# Side-chain swaps in a nanobody against a bacterial DUF4258 protein

Target, a bacterial DUF4258 domain-containing protein: MPLREIQRLVNHGRYRYSQKVEDFIMDGYFDEDDLEHCILSAQRIYKRERDELGYAIHGMKYVILGRDTHGRPFYTVGKMLRSQHGRLYFFITAHQASRP

Starting nanobody (VHH): QWQLVESGGGLVQAGGSLRLSCTASGFTASTHANGWYRQTAGNEREWVAFIFRKGTTLYADSVKGRFTISRDNAKNTVYLQMNSLKPEDTAVYYCATKRRIEGGPEIYWGQGTPVTVSS

In silico complex, binder last:
Amino acid sequence: MPLREIQRLVNHGRYRYSQKVEDFIMDGYFDEDDLEHCILSAQRIYKRERDELGYAIHGMKYVILGRDTHGRPFYTVGKMLRSQHGRLYFFITAHQASRP
Amino acid sequence: QWQLVESGGGLVQAGGSLRLSCTASGFTASTHANGWYRQTAGNEREWVAFIFRKGTTLYADSVKGRFTISRDNAKNTVYLQMNSLKPEDTAVYYCATKRRIEGGPEIYWGQGTPVTVSS
């Protein structure tokens, strides 16, 4: 079950994020707590897409919708990668969503 | 140096309650996300509850409605109130704090406090 593995990686701090996401965090649009809350509270993967860049475990990107720590709709896209210390979840992009 | 010290574990009958405490030193707990995890022999640590910097809480499905995480900022301490305990809750409970680093987090762990729930 990809969702459970993604949630396991995230709750163990086994995640990193893109420069784009880092820039959003630095600019104050959201923070790491919002990423974690979104993933850990999600009930399902909203959408799966093929990772055309080719590094994702199973070749897939995952769109996961949830809520930030203020309860506002939140959107993430990420993929699982291999690292020298095991699997890692990589957030490609994230932002407040315009609707649930 | 950052330290987390858990206390409050012990032996309790099913249906009973325990309150775990985690006192932080070397940093201010409220400026980080804090959580409780638990571990049984031969298994990976599983998350139980988080309290985020802004005070929002989140629970694993297996403990919702029975466990409550809270934080006392004056005492620099995170608590886990465990009610309606079941034998399945038997584990070593670990306090954890997530430190923000560039591009992601690090987790700092306490030493653990054992909890045994008897039938």

The target site has an acidic patch made of Asp31, Glu32, Asp33 and Glu36, with His37, Leu40, Ser41, Thr69 and His70 alongside. Another helix presents Arg8, Asn11 and His12, and leads through Gly13 into a strand, Tyr15 to Tyr17, followed by Gln19 and Glu22. The nanobody meets this surface with CDR2, CDR3 and part of its framework.

All structures and binding changes here are computational predictions, not observations. Residues are numbered sequentially along each chain, without an antibody numbering scheme. Each variant is built on, and compared with, the best design so far, called the parent sequence.

## F52N/R53H

In CDR2, Phe52 rests against the target's Asp33, Glu36, His37 and Thr69, while Arg53 forms salt bridges with target Asp31 and Asp33. The F52N/R53H variant is predicted to perform worse than the parent sequence.

Asn52 touches only Asp33, and His53 just grazes Asp31. Losing either the aromatic surface or the positive charge could account for the result.

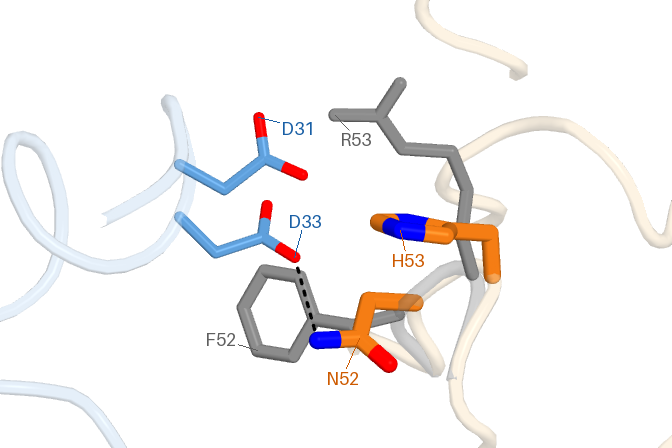
F52N/R53H near target Asp31 and Asp33, with the old binder laid onto the new pose, old side chains in gray, new ones in orange and target residues in blue. The close-ups each come from a single predicted structure, whose polar contacts are dashed; some don't hold up in repeat predictions, and the text doesn't count them.

## K98R

Lys98 in CDR3 pairs with target Glu36 and hydrogen-bonds to the backbone of target Asn11. If K98R goes ahead, the parent sequence is expected to be outperformed, so the swap is carried forward.

Arg98 keeps both interactions and also reaches the backbone of target Val10. Its broad guanidinium group probably serves several acceptors at once more easily than lysine's amine does.

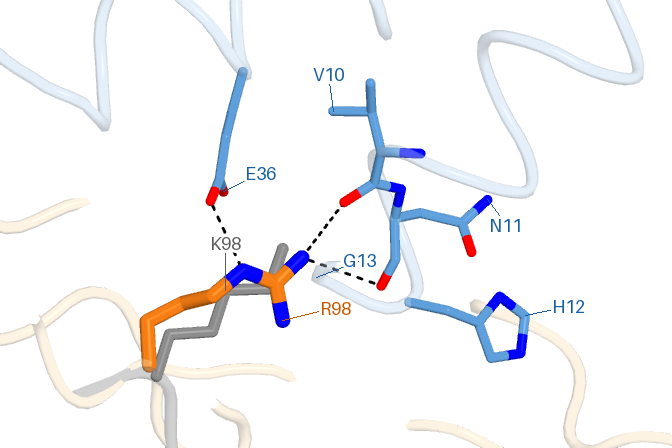
K98R with target Val10 to Gly13 and Glu36.

## E102R

Glu102 in CDR3 sits close to a like charge, target Glu22. On computational assessment, the E102R binder performs like the parent sequence, and the swap is not kept.

Arg102 hardly meets Glu22. Reversing the charge removes a possible repulsion but creates no salt bridge there, which may be why little changes.

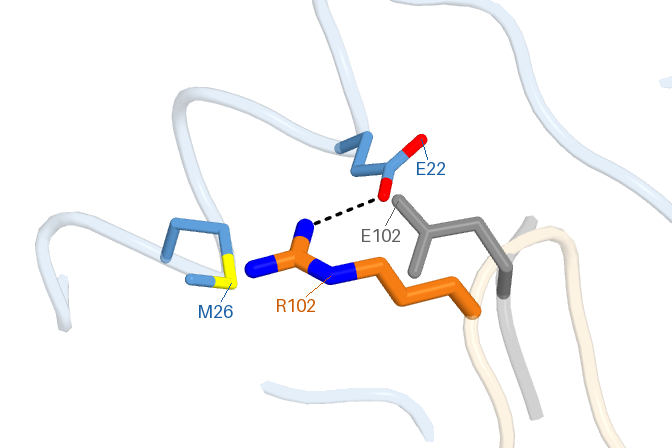
E102R with target Glu22 and Met26.

## I101L/G104R

In CDR3, Ile101 and Gly104 both brush target Arg16 and Tyr17, and Gly104 also skims target Tyr15 and Glu32. Against the target, the I101L/G104R variant is predicted to perform far worse than the parent sequence.

Leu101 finds no lasting contact, and Arg104 presses against the similarly charged Arg16. The backbone hydrogen bond between binder Gly103 and target Tyr17 disappears. Crowding and repulsion at 104 are plausible causes, though the two swaps are not separated here.

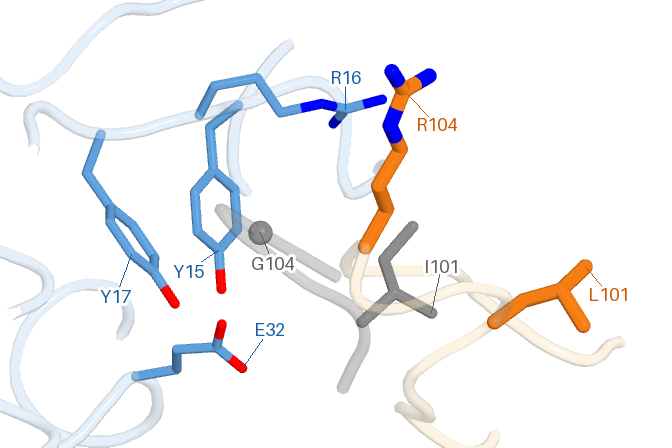
I101L/G104R with target Tyr15, Arg16, Tyr17 and Glu32.

## L58Q

Leu58 in CDR2 lies against the target's His37, Leu40 and Ser41. If L58Q is made, the parent sequence is expected to remain by far the better binder.

Gln58 hydrogen-bonds to the side chain and backbone of His37 and still touches Leu40, but no longer Ser41. The new bonds apparently cannot repay the cost of stripping water from an amide and giving up leucine's hydrophobic fit.

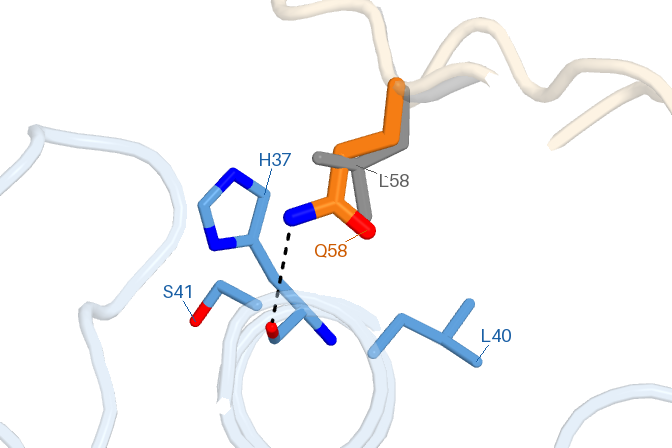
L58Q with target His37, Leu40 and Ser41.

## L58Y

The same leucine, seated on target His37, Leu40 and Ser41, now becomes aromatic. As modelled, the L58Y binder falls far short of the parent sequence.

Tyr58 retains only His37, and binder Arg100 loses a salt bridge to target Glu32. Together with the glutamine result, this suggests that the spot needs both leucine's nonpolar character and its compact shape.

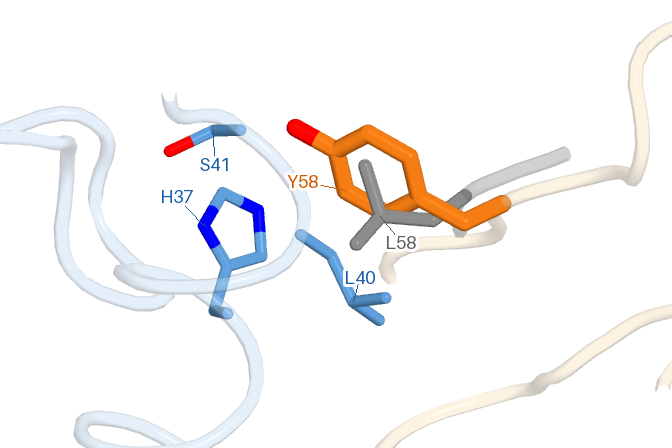
L58Y with target His37, Leu40 and Ser41.

## F50Y/T56L

In CDR2, Phe50 contacts target Asn11 and Leu40, and Thr56 hydrogen-bonds to the backbone of target Thr69. The F50Y/T56L variant is computed to bind less well than the parent sequence.

Tyr50 adds a hydrogen bond to the Asn11 backbone, while Leu56 trades threonine's bond for packing against target His37 and Thr69. The cost could come from that trade or from burying the tyrosine hydroxyl.

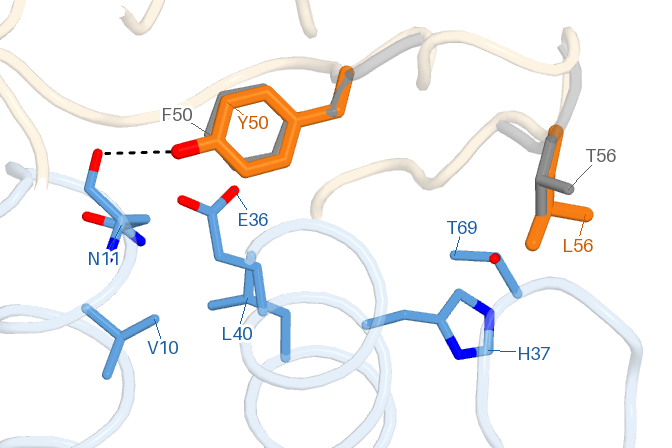
F50Y/T56L with target Asn11, His37, Leu40 and Thr69.

## R98K/R99E

Binder Arg98 links target Glu36 to the backbone of Val10 and Asn11, whereas its neighbor Arg99 has no stable target contact. Should R98K/R99E go ahead, the parent sequence is predicted to stay the better binder.

Lys98 keeps the salt bridge but makes neither backbone bond, in line with the earlier preference for arginine. Glu99 also has no stable contact, so its contribution is unclear.

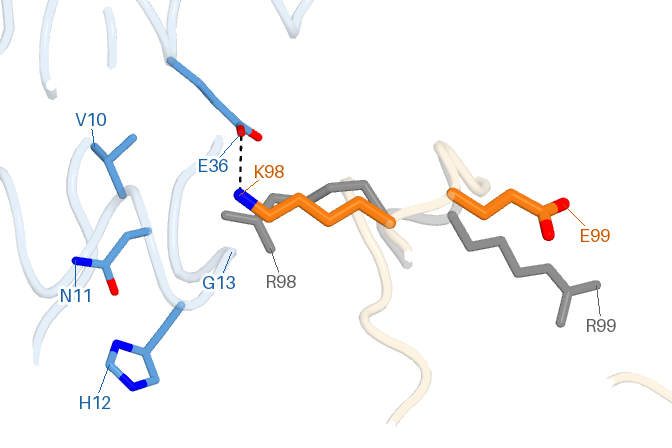
R98K/R99E with target Val10 to Gly13 and Glu36.

## G104Y

Binder Gly104 lies lightly along target Tyr15, Arg16, Tyr17 and Glu32. Assessed computationally, the G104Y binder greatly underperforms the parent sequence.

Tyr104 leans on Arg16, and the bond from binder Gly103 to Tyr17 is lost again. As with I101L/G104R, binder Phe52 and Arg53 also lose packing against target Glu36 and Asp31, respectively. Since an uncharged residue produces the same losses, bulk or the loss of glycine's backbone freedom is a likelier common cause than charge.

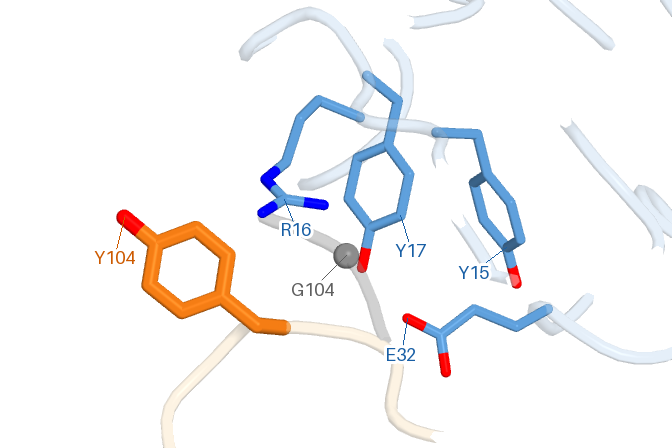
G104Y with target Tyr15, Arg16, Tyr17 and Glu32.

## R98Q/E102K

Binder Arg98 engages target Glu36, Val10 and Asn11, and binder Glu102 lies near target Glu22. Against the target, the R98Q/E102K variant is expected to fare far worse than the parent sequence.

Gln98 offers only a hydrogen bond to Glu36, while Lys102 rests on Glu22. A positive charge at 102 made little difference in E102R, so suspicion falls mainly on the salt bridge and backbone bonds lost at 98.

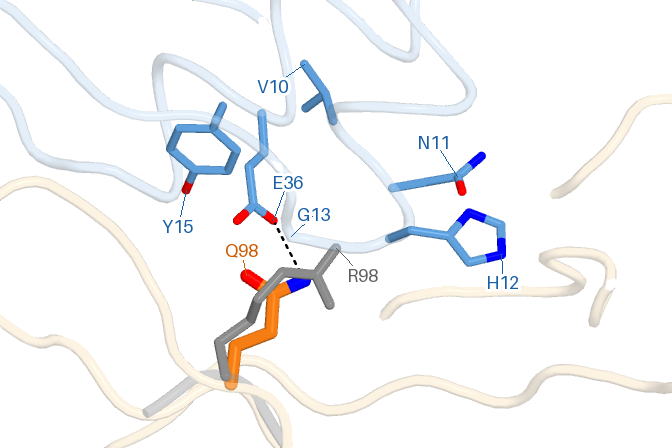
R98Q with target Val10 to Gly13, Tyr15 and Glu36.

## P105R

Pro105 in CDR3 sits on target Gly13 and Tyr15, and its backbone hydrogen-bonds to target Arg16. If P105R is made, the variant is predicted to match the parent sequence, which stays in place.

Arg105 keeps Tyr15 and reaches the acidic patch, forming salt bridges with Asp33 and Glu36. It gives up Gly13 and Arg16, and binder Arg98 loses its packing against Glu36. Gains and losses seem to cancel.

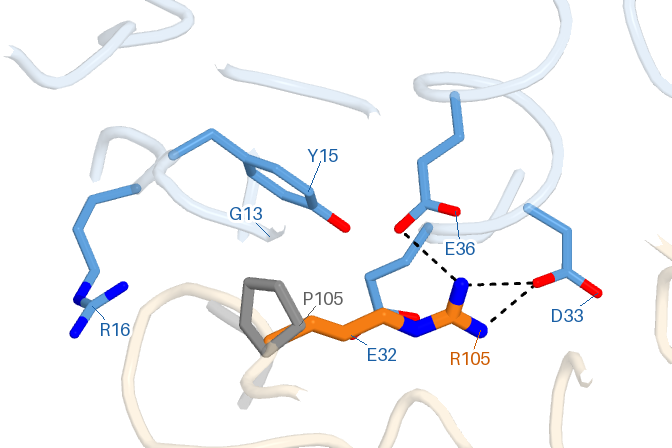
P105R with target Gly13, Tyr15, Arg16, Glu32, Asp33 and Glu36.

## P105E

An acid now replaces the proline that contacts target Gly13, Tyr15 and Arg16. In the model, the P105E binder underperforms the parent sequence.

Glu105 hydrogen-bonds to Tyr15 but lies close to target Glu32 and Glu36. It probably meets repulsion where arginine found attraction to offset the loss of proline.

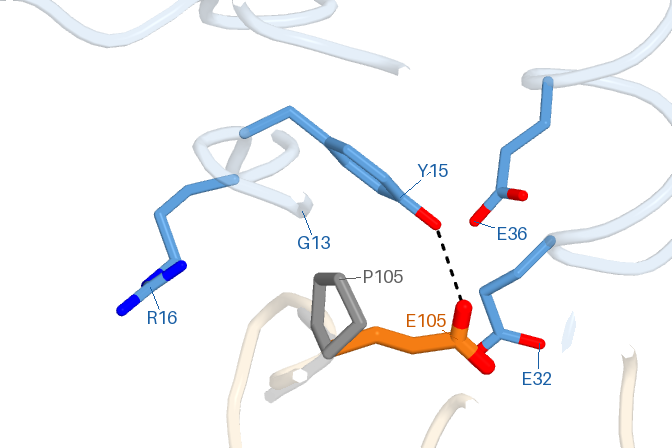
P105E with target Gly13, Tyr15, Arg16, Glu32 and Glu36.

## P105F

Here an aromatic ring replaces Pro105, the binder's contact with target Gly13, Tyr15 and Arg16. The P105F variant is predicted to perform much worse than the parent sequence.

Phe105 touches target Gly13, Tyr15 and Glu36, but the backbone bond to Arg16 is gone. The loop may miss proline's rigidity while gaining no favorable charge in return, although the contacts do not fully explain so large a drop.

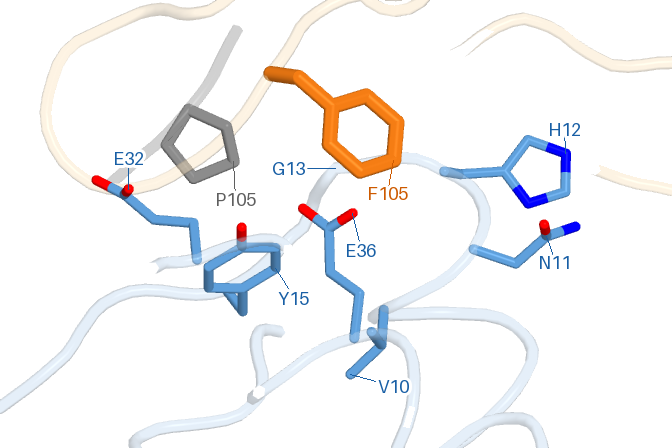
P105F with target Val10 to Gly13, Tyr15, Glu32 and Glu36.

## R53N

Arg53 in CDR2 bridges to target Asp31 and Asp33, and its backbone also bonds to Asp33. If R53N goes ahead, the parent sequence is expected to be the better binder.

Asn53 hydrogen-bonds to Asp33 through both backbone and side chain, but cannot form salt bridges. Although binder Lys54 pairs with Asp31, this acidic spot appears to prefer a positive charge at 53 itself.

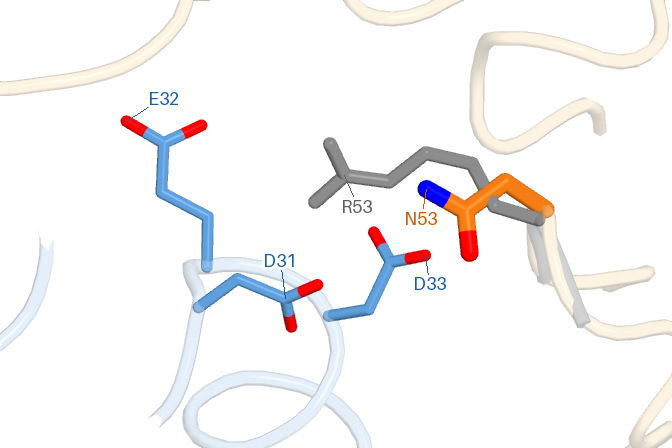
R53N with target Asp31, Glu32 and Asp33.

## F52N/P105R

Binder Phe52 covers target Asp33, Glu36, His37 and Thr69, while binder Pro105 meets target Gly13, Tyr15 and Arg16. On assessment, the F52N/P105R binder is predicted to fall far below the parent sequence.

The complex cannot be modelled reliably, so no new contacts can be described. P105R alone changes the outcome little, which points to the loss of the Phe52 ring, perhaps compounded by altering both loops together.

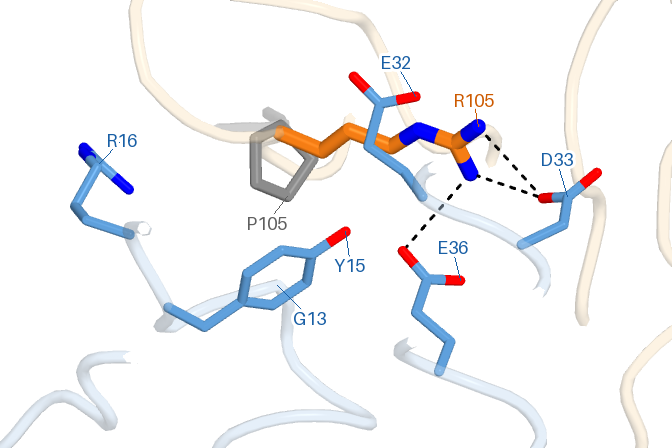
P105R with target Gly13, Tyr15, Arg16, Glu32, Asp33 and Glu36.

## G103E

The backbone of Gly103 in CDR3 hydrogen-bonds to target Glu22 and to the backbone of target Tyr17. Against the target, the G103E variant is computed to perform worse than the parent sequence.

Glu103 exchanges both bonds for a backbone bond to target Arg16, and binder Pro105 and Ile107 lose touch with target Gly13. Repulsion from Glu22 may be shifting the loop.

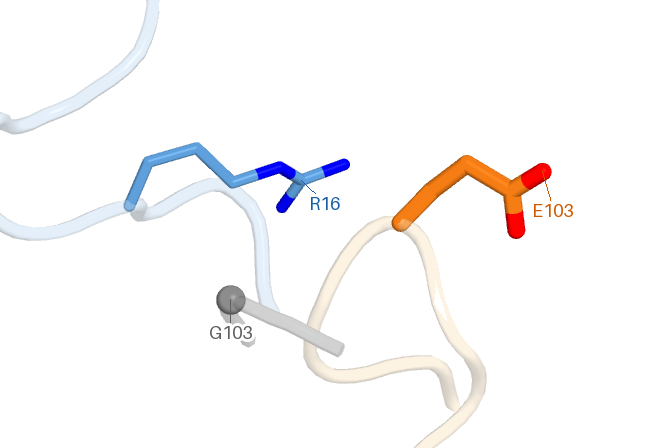
G103E near target Arg16, with the old binder laid onto the new pose.

## K54L/G103Y

Lys54 in CDR2 lies against target His70, and Gly103 in CDR3 holds target Tyr17 and Glu22 through its backbone. With K54L/G103Y made, the parent sequence is predicted to be outperformed, and both swaps are carried forward.

Leu54 keeps the His70 contact. Tyr103 preserves the backbone bond to Tyr17, lies against target Tyr17, Gln19 and Glu22, and hydrogen-bonds to Gln19. An uncharged ring seems to add surface without the disruption glutamate causes, but neither swap is tested alone, so the gain belongs to the pair.

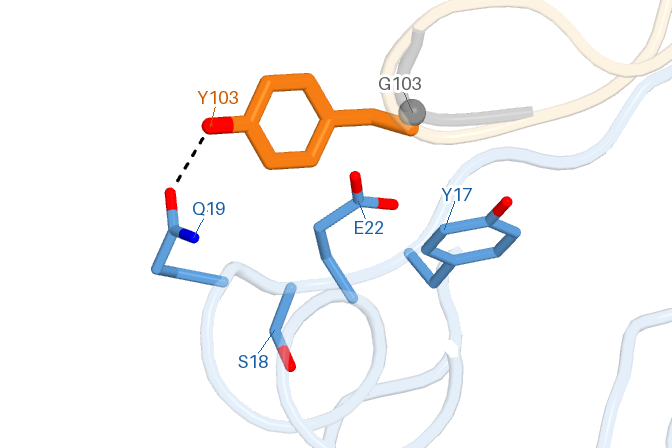
G103Y with target Tyr17, Ser18, Gln19 and Glu22.

## A33R

Ala33 in the binder's CDR1 only just reaches the target's Asp33. As modelled, the A33R binder outperforms the parent sequence, and the swap is kept.

Arg33 forms a salt bridge with target Glu36, and binder Arg98 now pairs with target Glu32 and Asp33 as well as Glu36. Arg98 gives up its bond to the target's Asn11 backbone, and binder Tyr103 and Ile107 lose some packing. Fuller charge pairing across the acidic patch probably outweighs those losses.

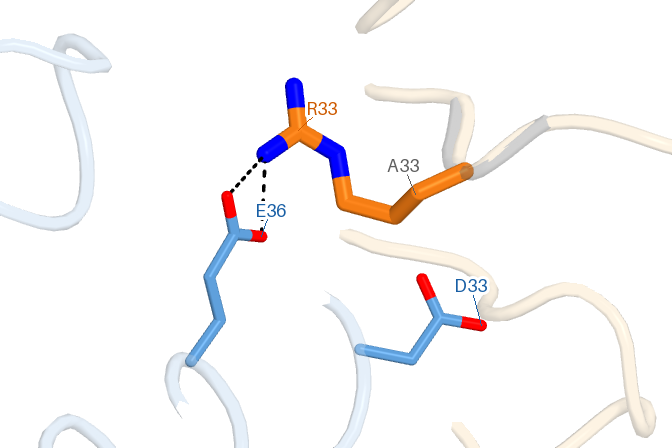
A33R with target Asp33 and Glu36.

## The final design: A33R/K54L/K98R/G103Y

The best design overall carries these four swaps. It is predicted to bind far better than the starting nanobody, and its interface is modelled with confidence.

Final sequence: QWQLVESGGGLVQAGGSLRLSCTASGFTASTHRNGWYRQTAGNEREWVAFIFRLGTTLYADSVKGRFTISRDNAKNTVYLQMNSLKPEDTAVYYCATRRRIEYGPEIYWGQGTPVTVSS

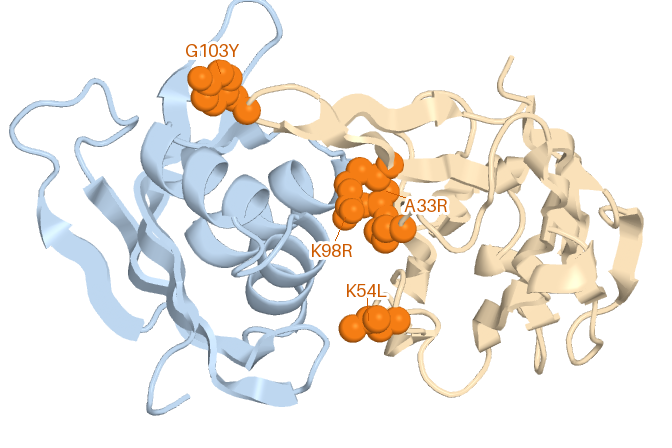
The whole final complex, with the target in pale blue, the binder in pale orange and the side chains that differ from the start as orange spheres.

## What this target wants from a binder

The predictions favor arginine facing the target's acidic patch. In the final binder, Arg33 pairs with Glu36, Arg53 with Asp31 and Asp33, and Arg98 with Glu32, Asp33 and Glu36. Placement matters, since arginine at binder position 102 or 105 brings no predicted gain.

Beside those charges, the predictions favor well-fitted nonpolar side chains in CDR2: leucine at 58 against target His37 and Leu40 and, judging from paired swaps, phenylalanine at 52. Binder Phe50 and Thr56 are preferred to the Tyr/Leu pair. Framework residues Tyr37, Glu44, Arg45 and Trp47 contact the target's Arg8, Asn11 and His12, but their alternatives are untested.

In CDR3, the favored designs preserve the backbone bond from position 103 to target Tyr17. They have glycine at 104, proline at 105 (with arginine tolerated), and tyrosine at 103, at least when CDR2 also carries Leu54.

The predictions argue against acids at binder positions 103 and 105, bulk at 104, phenylalanine at 105, glutamine or tyrosine at 58, and removal of the positive charge at 53 or 98. A new hydrogen bond is no assurance of better predicted binding when it costs a salt bridge or a close hydrophobic fit.